The binder covered a mostly helical surface on the replicative helicase inhibitor G39P N-terminal domain-containing protein from Halobacillus. The patch was rich in glutamates, with a few aliphatic side chains among them and a loop along one side. The binder was a nanobody, numbered here sequentially along its chain. All effects on binding were estimated from modeled structures, and neither the structures nor the effects were tested experimentally.

Target sequence: MKREEAIEVLETISELYPQKFDITERVANMLIPKLLEMDYRGVMAKLSDFAVRSPFPPTIGEIAVYQPEENHHLEQMKVWEAEAAEVSDEIRQRFMDKLRSLAEEKSDES

Starting nanobody: QVQLQESGGGLVQAGGSLRLSCAASGQTSSLSSMGWFRQAPGKEREFVALILFRIRFSYYADSVQGRFTISRDNAETTVYLQMNSLKPEDTAVYYCAARALGFSVEAEGFDYWGQGTQVTVSS

Structure prediction before any mutation:
């Protein structure tokens, strides 16, 4: 998550647990680098679920959520490959022919 | 309702220092943060600094990091902006702003505004 999002997470915990999450700027600066490694949407969702179940503030570890962001492109390619495999051979061939003709149009700029 | 009054603006030479003050009055106990924005002629209003009251945390725009320091006097609900190593590009009208809930660095997220104080940095 971004630094601004990490600050928002800490502010949100303090709002959910008034007078129970009393941290200093030094403590906030120690926690922010760990939050930067996490997924904002996941952490906020987990914090929401945690707040319903506990009268005490969480540790950062109890709301930690990570996502493999560097693999997003690979996951998209796997989806396209799976979709191509589900079409009939005739439809698959027409799709491949269309992609081939688009690639030839771009290469005309030589 | 909250009223904000800035003071401390003026003319200063490059490399100099100024201290801005923002006094808040009214229902100030409900505020989550106070901060500073600035607007140079022909430019959009931009974020400078804020301080979050609950977690006692100061946040700065990259352009002022290390040169400006925001601080708070809890007893008077007064926020200060100490501006050091001033540059001509810091010339702007500086606005104090306050927010009741949560965190934001965008001007649209602030509920209360001062009238502004002029800061002019000569080369």
């Amino acid at each position: 998550m971004k630094r601004e999002e990490a600050i928002e997470v800490l502010e949100t915990i303090s709002e959910l647990y008034p007078q129970k999450f009393d941290i200093t700027e030094r403590v906030a600066n120690m926690l922010i680098p760990k939050l930067l490694e996490m997924d904002y949407r996941g952490v906020m969702a987990k914090l929401s679920d945690f707040a319903v179940r506990s009268p005490f503030p969480p540790t950062i570890g109890e709301i930690a959520v990570y996502q493999p962001e560097e693999n997003h492109h690979l996951e998209q390619m796997k989806v396209w490959e799976a979709e191509a495999a589900e079409v009939s051979d005739e439809i698959r061939q027409r799709f491949m022919d269309k992609l081939r003709s688009l690639a030839e149009e771009k290469s005309d700029e030589s | 309702q909250v009223q904000l009054q800035e003071s401390g603006g003026g003319l200063v030479q490059a490399g100099g220092s100024l201290r801005l003050s923002c006094a808040a009055s009214g229902q100030t106990s409900s505020l989550s943060s106070m901060g500073w924005f600035r607007q140079a002629p022909g430019k959009e209003r931009e974020f400078v600094a804020l301080i979050l009251f609950r977690i006692r945390f100061s946040y700065y725009a990259d352009s002022v990091q290390g040169r400006f320091t925001i601080s708070r006097d809890n007893a008077e609900t007064t926020v200060y902006l100490q501006m050091n190593s001033l540059k001509p590009e810091d010339t702007a009208v500086y606005y104090c702003a306050a927010r009741a809930l949560g965190f934001s660095v965008e001007a649209e997220g602030f509920d209360y505004w001062g009238q502004g104080t002029q800061v002019t940095v000569s080369s």

In the starting model, the nanobody's CDR2 reached from target E4 and I7 across E11 to the loop residues D22 and I23 and the helix beginning at E25. CDR3 lay against target E4, I7, E8 and E15. Each round altered the parent sequence, the best design up to that point, and was judged against it.

The first round combined Y59S in CDR2 with F103L in CDR3 and was predicted to destabilize the complex severely. Binder Y59 had hydrogen-bonded to target E4, and both aromatic rings had rested on E4 and I7, with F103 also reaching E8. The variant could not be placed reliably, perhaps because smaller side chains left that helix face poorly covered.

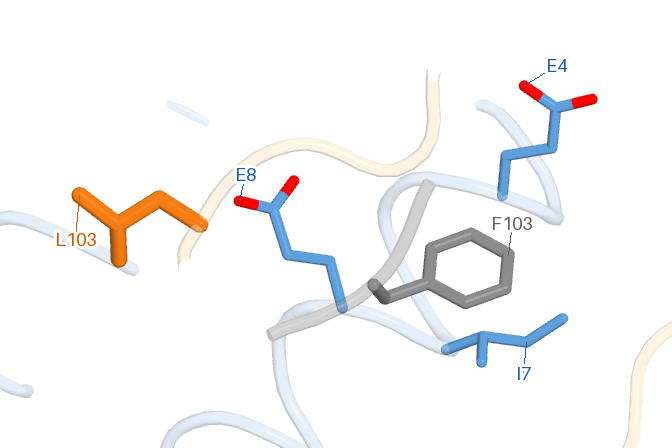
F103L overlaid on the parent's pose near target E4, I7 and E8, with the old side chain gray, the new one orange and target residues blue. These views use one predicted model apiece and draw its polar contacts as dashes; the description keeps to bonds found in a majority of the models.

R54H with S58R, both in CDR2, was expected to hurt. Binder R54 had formed a salt bridge with target E11 and leaned on S14 and E15, whereas histidine offered only a hydrogen bond to E11. R58 added a salt bridge to target E25, but binder L101 slipped off E15. The losses apparently outweighed that gain.

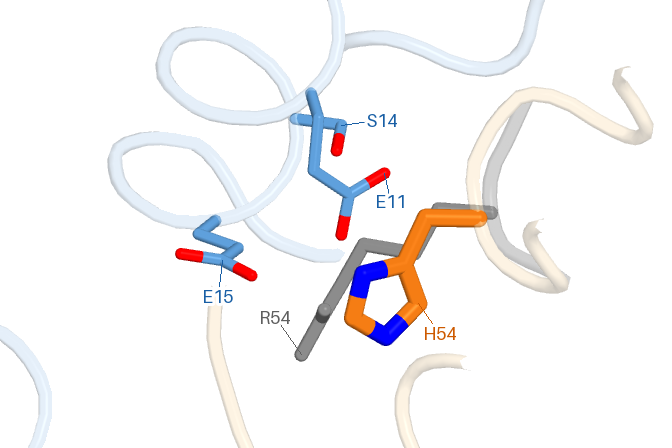
R54H near target E11, S14 and E15, with the old binder overlaid on the new pose.

On its own, S58H was predicted to stabilize the complex. Serine had held target E25 through the backbone alone. Histidine kept that bond, added another hydrogen bond and packed against the glutamate, which probably more than repaid binder I55 losing touch with target L10. H58 entered the parent sequence.

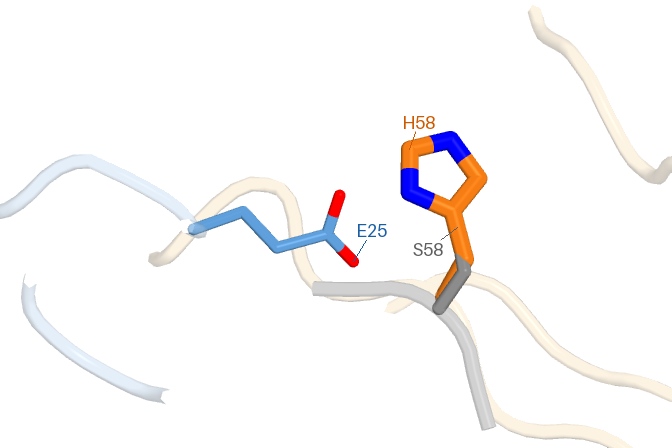
S58H beside target E25.

The next round, Y59L with F103Y, was expected to hurt badly, and it gave no dependable pose. Leucine could not reproduce the hydrogen bond from binder Y59 to target E4, and tyrosine brought a hydroxyl to a ring that had packed on E4, I7 and E8. Either could have been responsible.

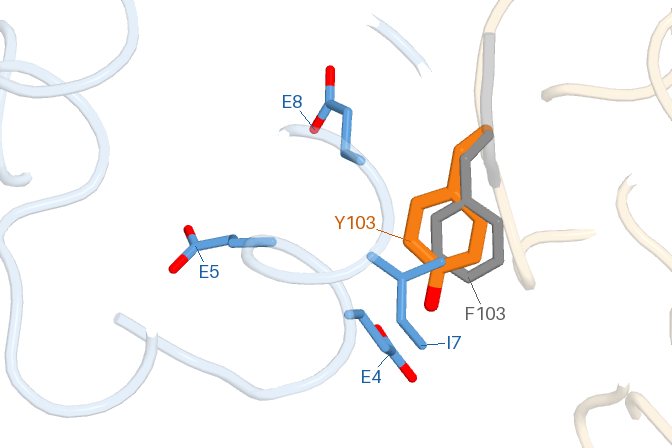
F103Y overlaid on the parent's pose near target E4, E5, I7 and E8.

Pairing L52W with R56N in CDR2 was predicted to be strongly destabilizing. Binder L52 had sat against target E11, while R56 had made a salt bridge to D22 and a hydrogen bond to the I23 backbone. With no trustworthy model of the variant, crowding by tryptophan remained only a guess.

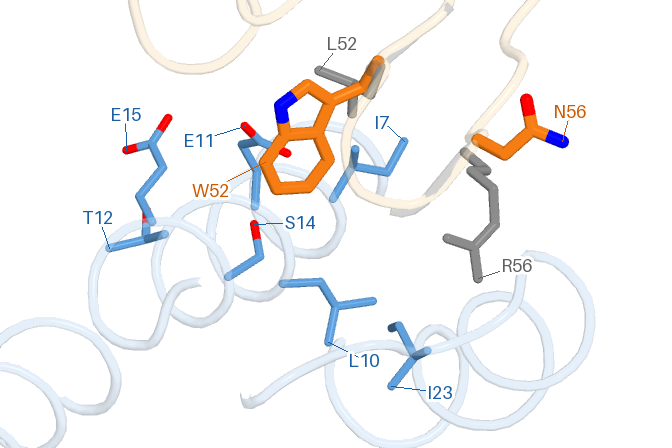
L52W and R56N overlaid on the parent's pose near target I7, L10, E11, T12, S14, E15 and I23.

Y59H together with L101S in CDR3 was expected to help. The smaller histidine ring preserved the tyrosine's hydrogen bond to target E4 and its packing on E4 and I7. Serine exchanged a greasy contact with target E15 for a hydrogen bond, a natural match for a carboxylate. Their separate contributions were unknown, and both were carried forward.

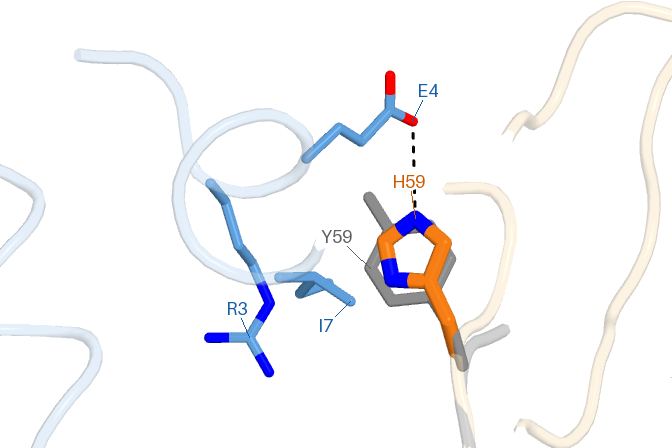
Y59H near target R3, E4 and I7.

For I55L in CDR2 with F103W, the prediction was a large destabilization. Leucine extended the binder's packing from target I23 to L10, E11 and F21, and tryptophan touched the same residues as F103, which by then included E11. However, binder L52 left E11, and the hydrogen bonds from R56 to the I23 backbone and from H59 to E4 disappeared. The new shapes seemed to fit at their neighbors' expense.

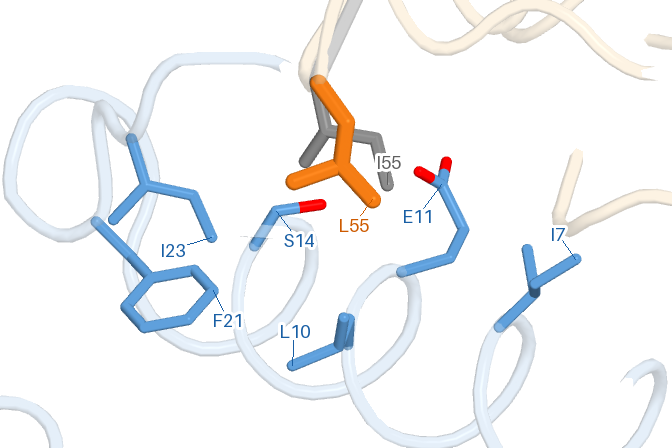
I55L among target I7, L10, E11, S14, F21 and I23.

F103L alone was expected to do serious harm. The phenylalanine had spread over target I7 and the side chains of E4, E8 and E11, and with leucine no credible pose emerged. This suggested that the broad, flat ring mattered, and that this change could have sufficed for the first round's result.

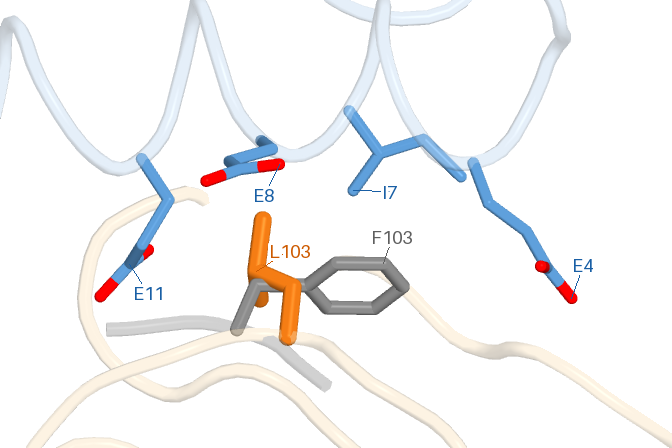
F103L near target E4, I7, E8 and E11.

A round with R56Y and S101T was predicted to destabilize the complex. Tyrosine gave up the arginine's bonds to target D22 and the I23 backbone and merely grazed I23 and E25. Threonine, despite its hydroxyl, lost the serine's hydrogen bond to target E15. Neither appeared to replace what it removed.

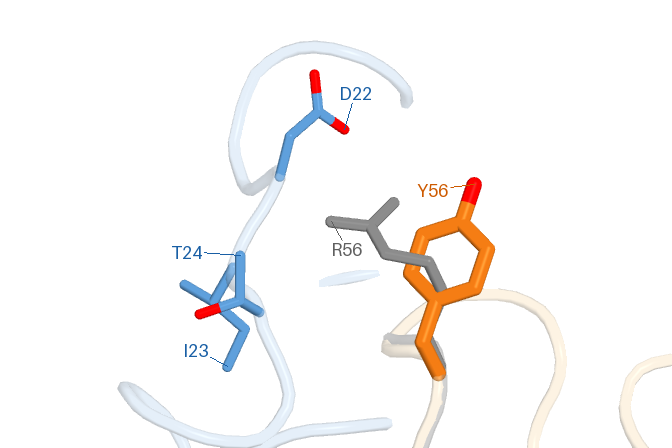
R56Y beside target D22, I23 and T24.

The single change I55V was expected to hurt greatly. One carbon shorter, valine packed on target L10 instead of I23, and binder L52 lost its contact with E11. Isoleucine's reach toward the target loop probably helped seat this part of CDR2.

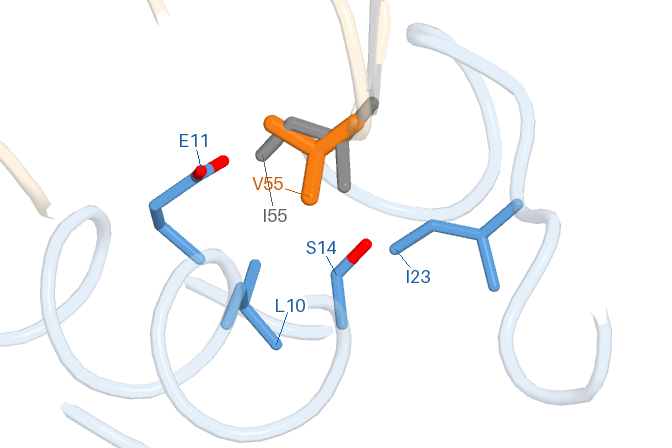
I55V near target L10, E11, S14 and I23.

Combining R56K with G102L in CDR3 was predicted to destabilize the complex markedly. Lysine kept the positive charge but neither of the arginine's bonds, and only brushed target E25. Binder G102 had hydrogen-bonded to target E15 through its backbone, while leucine simply lay against it, possibly because a side chain prevented so close an approach.

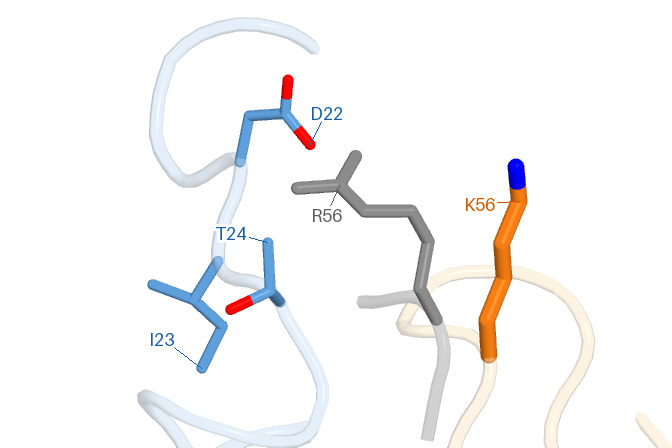
R56K beside target D22, I23 and T24.

With H59G, the expected harm was large. Glycine removed the ring that bonded to target E4 and covered I7, and the model no longer settled on a reliable arrangement. Added flexibility in CDR2 may also have contributed.

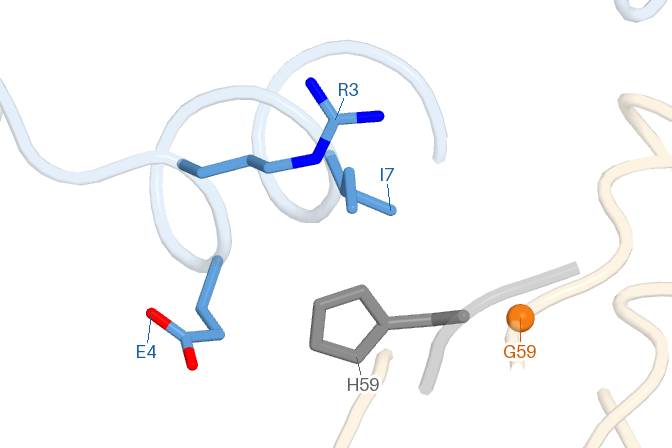
H59G near target R3, E4 and I7.

R56H, made with V105H in CDR3, was expected to hurt. H56 lost the bonds to target D22 and I23, making only glancing contact with I23 and E25. H105 packed on target E4 as valine had, but binder H59 lost its hydrogen bond to that glutamate, so the cost could have arisen at either site.

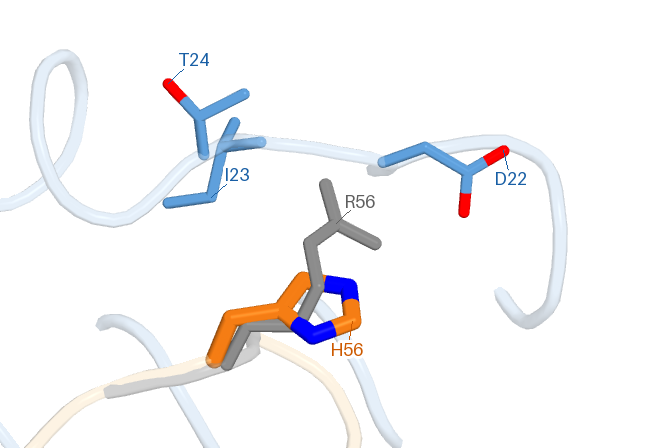
R56H beside target D22, I23 and T24.

H58D was predicted to destabilize the complex sharply. Where histidine had bonded to and packed on target E25, aspartate put one negative charge beside another. Repulsion was the likely cause, and binder R56 also lost its hydrogen bond to the I23 backbone.

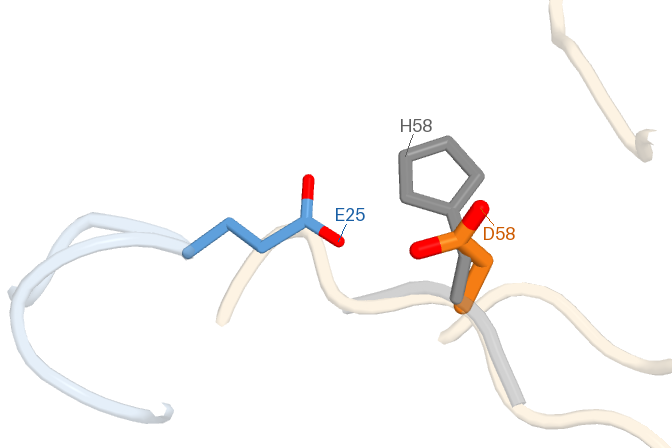
H58D beside target E25.

The neighboring CDR2 changes R56S and F57V were predicted to stabilize the complex. Serine gave up the salt bridge to target D22 but kept the bond to the I23 backbone and packed on T24 and E25. Valine retained target I7 while releasing E25, A28 and I32. Binder R54 gained a hydrogen bond to S14 and a backbone-to-backbone bond with I23, and I55 gained contact with E11, although H58 lost its backbone bond to E25. The smaller pair may have let CDR2 settle closer to the target loop, and both joined the parent sequence.

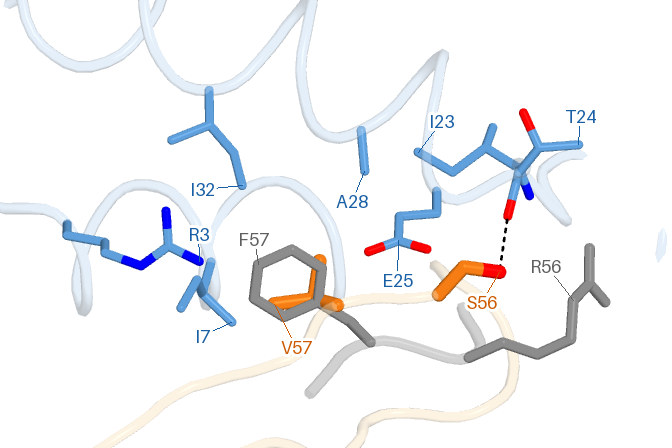
R56S and F57V near target R3, I7, I23, T24, E25, A28 and I32.

V57P with S101E was expected to hurt severely, and the variant had no convincing pose. Binder V57 had packed on target I7, and proline may have distorted the CDR2 backbone there. S101 had by then barely reached target E15, but glutamate would have brought a like charge near it.

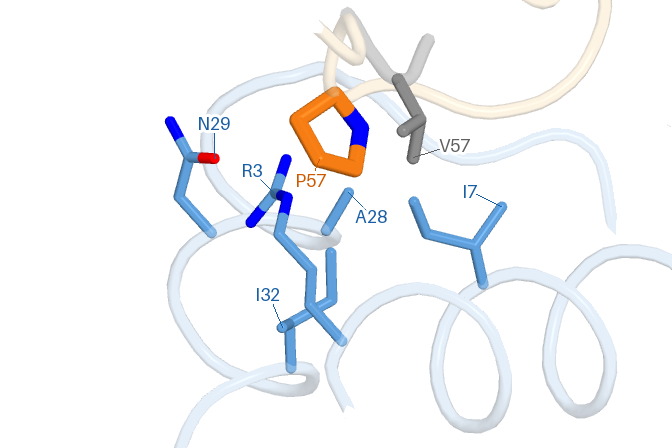
V57P overlaid on the parent's pose near target R3, I7, A28, N29 and I32.

The best design overall carried R56S, F57V, S58H, Y59H and L101S. Its interface was modeled with confidence, and it was predicted to form a far more stable complex than the starting nanobody.

Final nanobody: QVQLQESGGGLVQAGGSLRLSCAASGQTSSLSSMGWFRQAPGKEREFVALILFRISVHHYADSVQGRFTISRDNAETTVYLQMNSLKPEDTAVYYCAARASGFSVEAEGFDYWGQGTQVTVSS

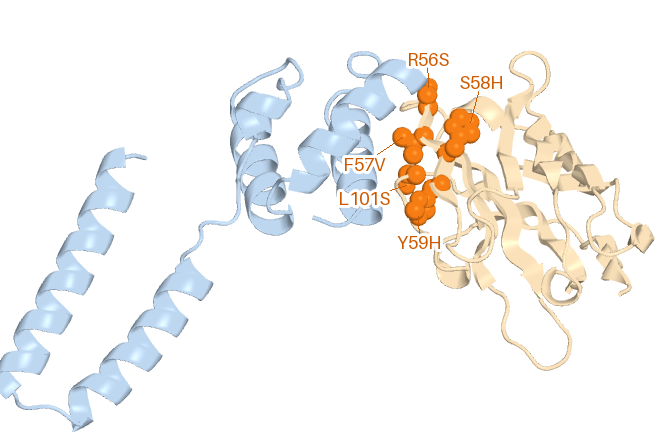
The final complex, with the target pale blue, the binder pale orange and side chains that differ from the start shown as orange spheres.

On the target's first helix, the predictions favored binder F103 lying across E4, I7, E8 and E11, and a hydrogen-bonding ring at binder position 59, where histidine finally engaged R3, E4 and I7. Binder L52, V57 and V105 supplied modest nonpolar packing, and G102 offered its backbone to target E15. Toward the target loop, they favored I55 against L10, E11, F21 and I23, R54 bonding to S14 and the I23 backbone, a small S56 paired with V57, and H58 against E25. The hydrogen bond from position 56 to the I23 backbone appeared more important than the salt bridge to D22. The predictions argued against an acid beside target E25, a shorter side chain at binder position 55, leucine at 103 and glycine at 59, and, less certainly because those changes came in pairs, against added bulk at 52, 102 or 103.